# A nanobody on the helical face of a DUF2470 protein

The surface covered by this nanobody was a largely helical face of a DUF2470 domain-containing protein from Longimonas sp., where histidines and aliphatic side chains lay among charged and polar ones.

Target sequence: MSFTSAAPRIINHMNEDHADALRLYVRAFSDAVPNGPVRMTGINADTMTLHLASSDTTVRIPFDPPLESADDAHMRLVQMVQEARATLDEQSTSPS

Starting nanobody: EVQLVESGGGLVQAGGSLRLSCVASGIIRSLDGMAWYRQPPGNERDWVATILYGGTNYADSVKGRFTVSRDNAKNTLYLQMNSLEPEDTATYYCWDPWRDIWGQGTLVTVSS

Predicted starting complex, target first:
């Protein structure tokens, strides 16, 4: 299955079930501040594209290394949410 | 406020089978992306399997012997473990990587 064929399913899954992760990616891997909903609008082997509704801003976050296939996207997105949490914890104290 | 609870561990003879359960509750509303890990005595946690959107990936050491399944109505993951070997002895954990929540684990001991 090509990335073009898989991208809509990945995008829908992230928007429906993992909106919290999308906000974390923006906070950790970009200079933007998410003041409202964040939605994934694109994904390919090299980047994911996130839209910040409140500012009408697009953020592109690279995959390093690039994804080898669409089947690898889910695991990488999971890895990246963990990286995002670690980055943000280093910048602030989190209760938990 | 425990959000993942594993069960089903115990003592089994080599060649035997066990089925583990992981019940998710609270803020965990989707099982996709969740994983099974195991920690052998005195060792680090090792990845076992991940349930993915559209499929499941397994560590090479368990392929063909272990099967992950899910019951969405009960918000529960299962790990069916067949043809168990002494090297499978470990505490088994389920993990929600999206929220970084681990269960408390269930011990599986496989005797020779």
């Amino acid at each position: 299955m090509s990335f073009t064929s898989a991208a809509p399913r990945i995008i829908n899954h992230m928007n429906e079930d993992h909106a919290d992760a999308l906000r974390l990616y923006v906070r950790a891997f970009s200079d933007a501040v998410p003041n409202g909903p964040v939605r994934m609008t694109g994904i390919n082997a090299d980047t994911m594209t996130l839209h910040l509704a409140s500012s009408d801003t697009t953020v592109r976050i690279p995959f390093d290394p690039p994804l080898e296939s669409a089947d690898d996207a889910h695991m990488r997105l999971v890895q990246m949410v963990q990286e995002a949490r670690a980055t943000l914890d280093e910048q602030s104290t989190s209760p938990s | 406020e425990v959000q993942l609870v594993e069960s089903g561990g115990g003592l089994v003879q080599a060649g035997g089978s066990l089925r583990l359960s992981c019940v998710a509750s609270g803020i965990i509303r989707s099982l996709d992306g969740m994983a099974w890990y195991r920690q052998p005595p005195g060792n680090e946690r090792d990845w076992v399997a991940t349930i993915l959107y559209g499929g499941t990936n397994y560590a090479d050491s368990v392929k063909g012997r272990f099967t992950v399944s899910r019951d969405n109505a009960k918000n529960t993951l299962y790990l069916q473990m067949n043809s168990l070997e002494p090297e499978d002895t470990a505490t088994y954990y389920c993990w929600d990587p999206w929220r970084d929540i681990w269960g408390q684990g269930t011990l599986v001991t496989v005797s020779s």

All structures and binding outcomes here came from computational prediction, not from experiments. Residues were numbered sequentially along each chain, without an antibody numbering scheme. Each candidate carried substitutions in the binder and was compared with the parent sequence, the best design up to that point.

## The CDR loops across the helices

The first candidate, Y53E, replaced a CDR2 tyrosine that lay against target R9 and H13. The mutant was predicted to bind less avidly than the parent sequence. No reliable pose emerged, but the nearby arginine apparently could not compensate for exchanging a broad ring for a carboxylate.

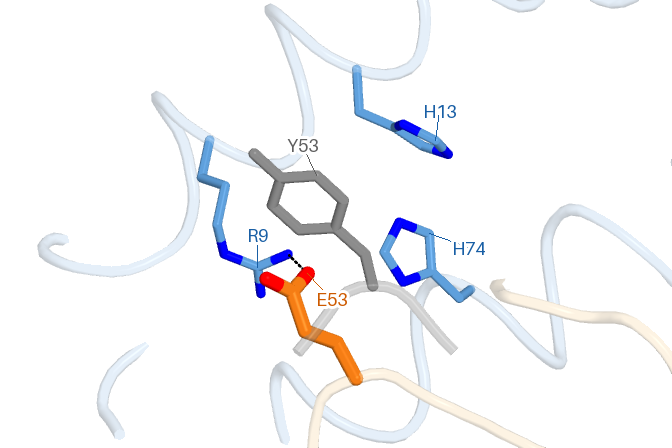
Y53E beside target R9, H13 and H74, with the old side chain gray, the new one orange and target residues blue. Only one of the repeated predictions is pictured each time, with dashes for its possible hydrogen bonds; a bond that most other predictions lack is treated as absent in the text.

P97L changed a CDR3 proline that rested on target V78. With this substitution, modelled binding improved, and the candidate became the parent sequence. Leucine kept the V78 contact and added a backbone hydrogen bond to target Q82, perhaps because the loop could settle differently without the proline ring.

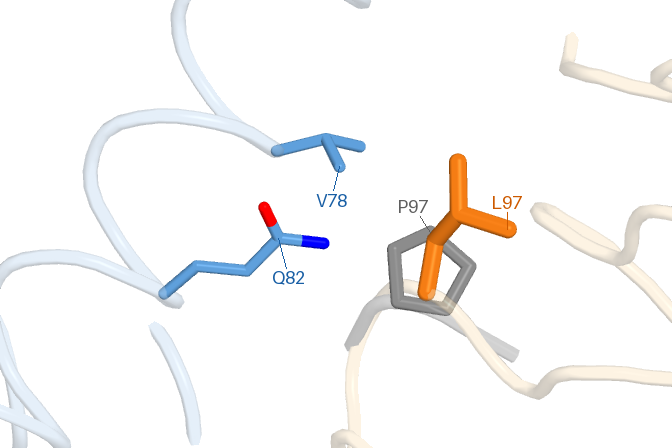
P97L with target V78 and Q82.

W98I altered the neighbouring tryptophan, which packed against target M14, H18, A21, L77, V78 and V81, hydrogen-bonded to H18 and reached R85 through its backbone. It left the nanobody a far weaker predicted binder. The complex could not be modelled with confidence. Isoleucine, though hydrophobic, probably filled too little of this pocket, and its side chain could donate no hydrogen bond.

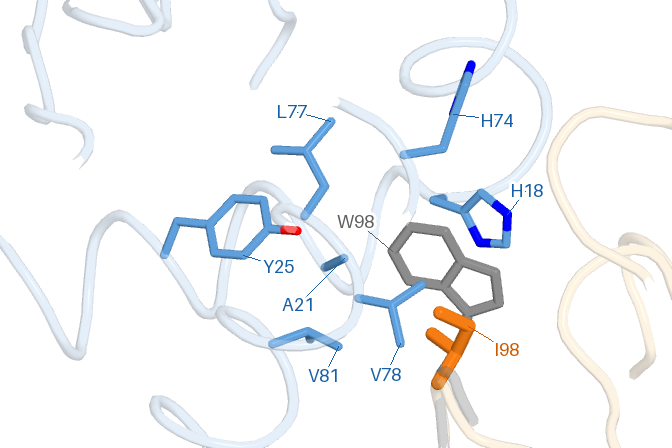
W98I laid onto the earlier pose, among target H18, A21, L77, V78 and V81.

R29T+D32Y+Y53E reached into CDR1, where R29 hydrogen-bonded to the backbone of target E16 and D32 to target H13; Y53 now lay on target H13 and H74. Predicted binding after these substitutions was sharply reduced, with no dependable pose. Y53E had been unfavorable alone, and the share of the other substitutions could not be separated.

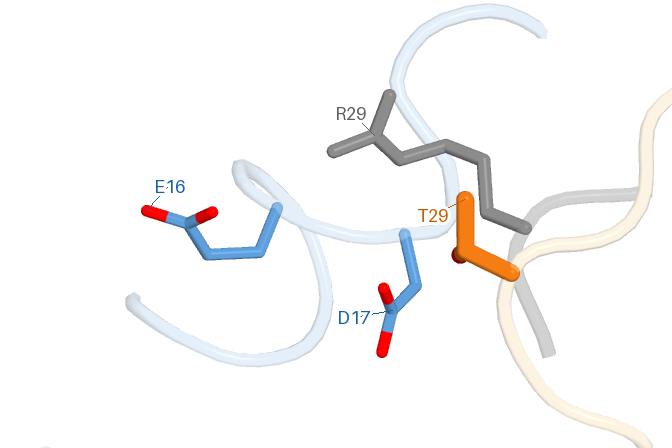
R29T laid onto the earlier pose, near target E16 and D17.

## Around target H74 and V78

L52H replaced a CDR2 leucine packed against target H74 and M75. The computed comparison gave the advantage to the parent sequence. Histidine only grazed H74 and lost M75, although binder D32 and W98 gained contacts with H74. The polar imidazole seemed a poor substitute for a hydrophobic surface against methionine.

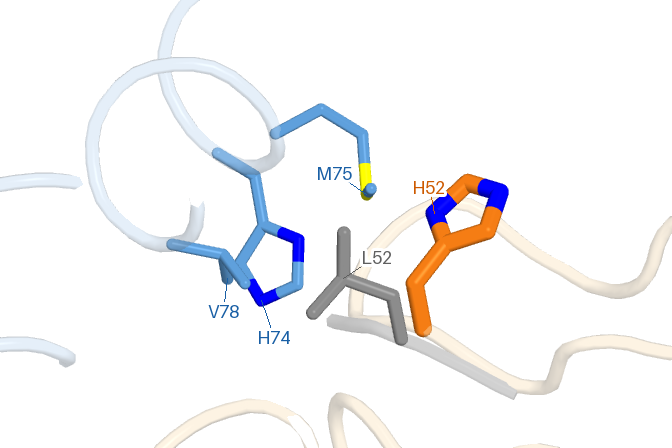
L52H with target H74, M75 and V78.

L52Y+Y53R+W98L changed the CDR2 pair that covered target H13, H74 and M75, along with the tryptophan in the pocket. The combination was expected to lower affinity greatly, and it yielded no convincing pose. Losing the tryptophan could have sufficed, so little could be concluded about either CDR2 substitution.

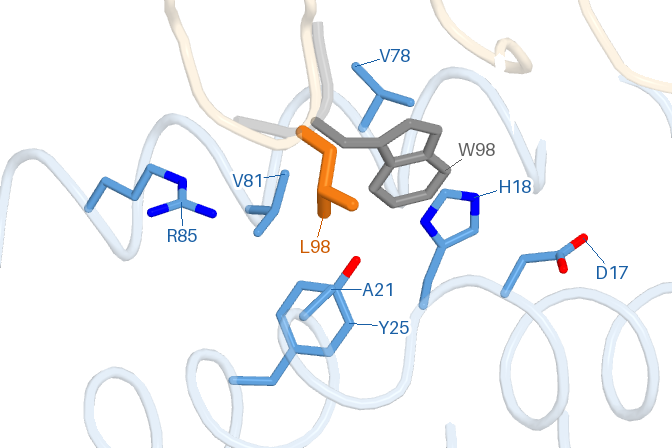
W98L laid onto the earlier pose, near target H18, A21, V78 and V81.

W98E put an acid in place of the indole lying between target H18 and the aliphatic residues around V78. This mutant was predicted to bind far less avidly than the parent sequence. Its placement was uncertain, but burying a charge among nonpolar side chains would probably have compounded the loss of the ring.

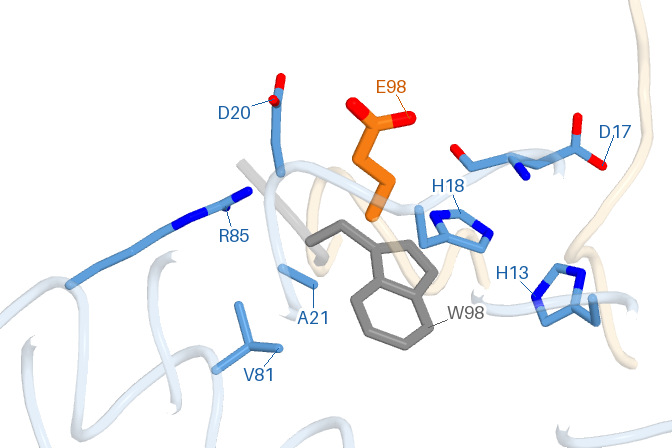
W98E with target D17, H18, A21, V81 and R85.

Y53L returned to the tyrosine lying on target H13 and H74. With leucine there, computed binding improved, and the substitution joined P97L in the parent sequence. Leucine touched the same histidines, so the contacts did not explain the gain. Given the glutamate result, a compact nonpolar group may simply have fitted best.

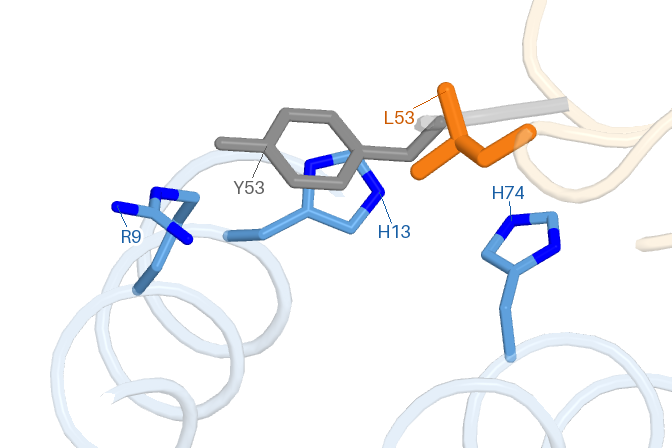
Y53L beside target R9, H13 and H74.

## CDR3 and the Q82–R85 edge of the target

D100N neutralized a CDR3 aspartate that only brushed target R85. It left the nanobody a weaker binder in the prediction. Asparagine made no persistent target contact. Because the side chains were nearly the same size, the loss suggested that attraction to the arginine had mattered even with so little contact.

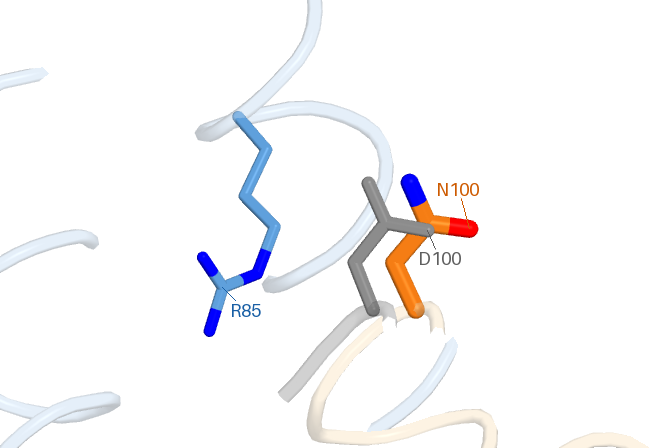
D100N near target R85.

L97F enlarged the residue that packed on target V78 and hydrogen-bonded through its backbone to Q82. Modelled binding after the substitution was much reduced, and no trustworthy pose remained. A rigid phenyl ring was plausibly too bulky for a site that had accommodated proline and leucine.

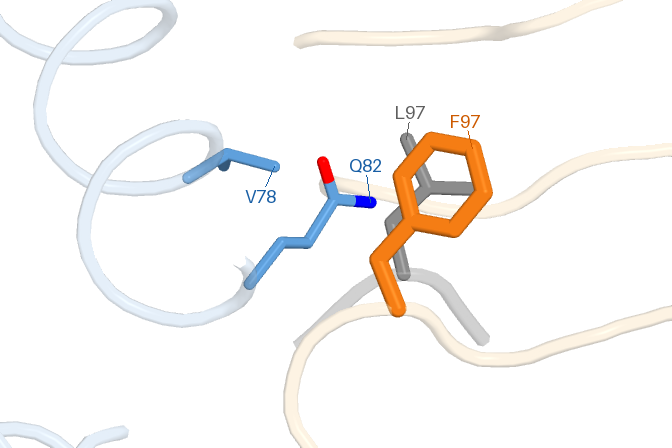
L97F with target V78 and Q82.

D32H+W98S+D100Q replaced the aspartate now hydrogen-bonded to target H13, H18 and H74, the pocket tryptophan, and the aspartate near target R85. The parent sequence held a large predicted advantage. The candidate adopted a different pose, in which binder H32 skimmed target Q79 and E83, S98 had no lasting partner, and Q100 hydrogen-bonded to target E90. Together the substitutions had apparently removed what held the nanobody in its original place.

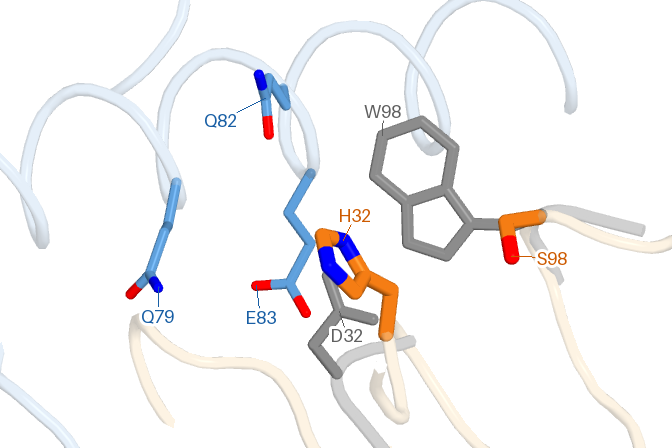
W98S and D32H, with the old binder laid onto the new pose, near target Q79, Q82 and E83.

L52Y+L97V+R99I changed the leucine on target H74 and M75, the leucine at target V78 and Q82, and a CDR3 arginine hydrogen-bonded to the backbone of target D17. The combination was expected to raise affinity greatly, and it became the parent sequence.

Y52 extended its packing to target V78. V97 packed on V78 and Q82 and made a backbone hydrogen bond to target R85, which I99 barely reached. Elsewhere, binder R29 gained contact with target H18 and W98 with H74, while D32 stopped packing on H13 and approached the like-charged D17. Closer packing around V78 may have helped, but this candidate could not apportion the credit.

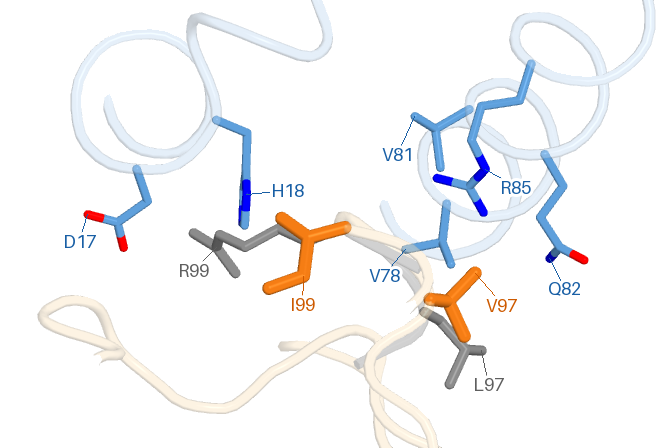
L97V and R99I with target D17, V78, Q82 and R85.

V97L+W98L+D100N altered the valine on target V78 and Q82, the pocket tryptophan, and the aspartate that now formed a salt bridge with target R85. The mutant was predicted to bind far less avidly than the parent sequence and had no well-defined pose. The emptied pocket and lost charge pair were both plausible causes, in keeping with earlier single substitutions.

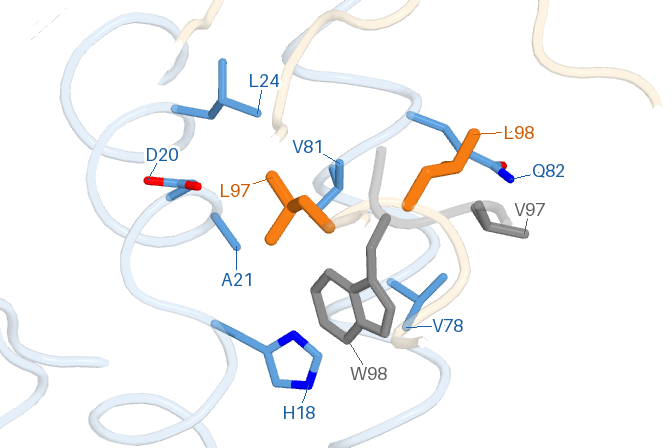
W98L and V97L near target H18, A21, V78, V81 and Q82.

## CDR1 and CDR2 at the target histidines

D32G removed the carboxylate that hydrogen-bonded to target H13, H18 and H74 while sitting close to D17. With glycine there, predicted binding weakened. The residue scarcely reached H74, and binder W98 also lost its hydrogen bond to H18. The aspartate seemed to organize the histidines, a role worth more than any repulsion from D17.

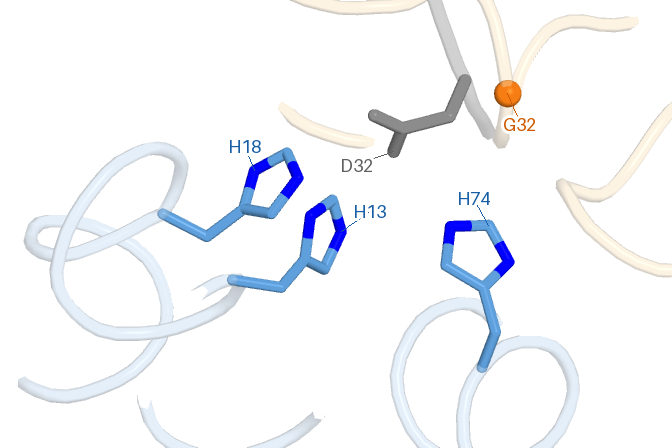
D32G with target H13, H18 and H74.

R29K exchanged a CDR1 arginine lying against target D17 and H18 for another basic residue. It left the nanobody about as good a binder in the model, and the parent sequence was retained. Lysine kept only D17, suggesting that the H18 contact added little.

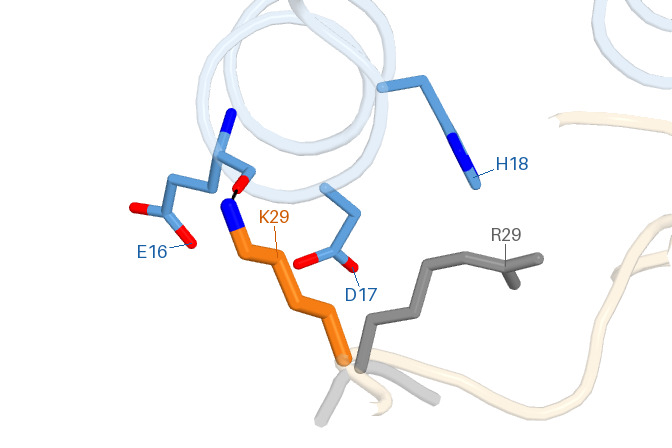
R29K near target E16, D17 and H18.

Y52L restored leucine where tyrosine packed on target H74, M75 and V78. Computed binding after this reversal was greatly reduced, showing that the prediction depended on Y52 in this background. Leucine touched the same residues, while binder W98 lost H74, and binder D32 moved away from target D17 and gained a backbone hydrogen bond to H74. These shifts did not clearly explain so large an effect, though the larger ring may have covered the patch more fully.

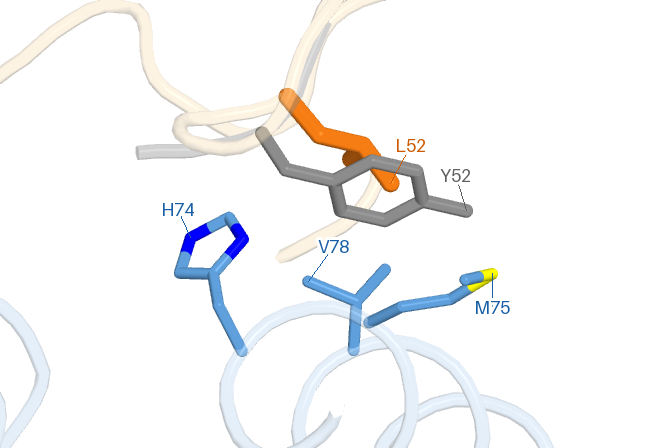
Y52L with target H74, M75 and V78.

## The interface as a whole

The best design carried L52Y+Y53L+P97V+R99I. It was predicted to bind far better than the starting nanobody, with a confidently modelled interface.

Final sequence: EVQLVESGGGLVQAGGSLRLSCVASGIIRSLDGMAWYRQPPGNERDWVATIYLGGTNYADSVKGRFTVSRDNAKNTLYLQMNSLEPEDTATYYCWDVWIDIWGQGTLVTVSS

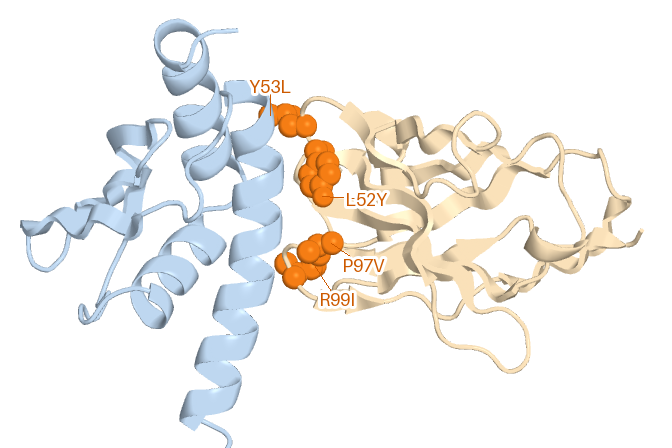
The final complex, with the target pale blue, the binder pale orange and side chains that differ from the start as orange spheres.

The predictions favored an interface built around binder W98, which filled the pocket lined by target M14, H18, A21, L77, V78 and V81. Every candidate lacking it fared far worse. In CDR2, they favored tyrosine at 52 over target H74, M75 and V78, and leucine at 53 against H13 and H74. Position 97 suited a modest aliphatic side chain on V78, although the separate contributions of V97 and I99 remained unknown.

Around this core, the models preferred aspartate at binder position 32 for the target histidines and at 100 for target R85, while position 29 accepted arginine or lysine. They argued against smaller or charged residues at 98, phenylalanine at 97, glutamate at 53, histidine at 52, and removal of either aspartate.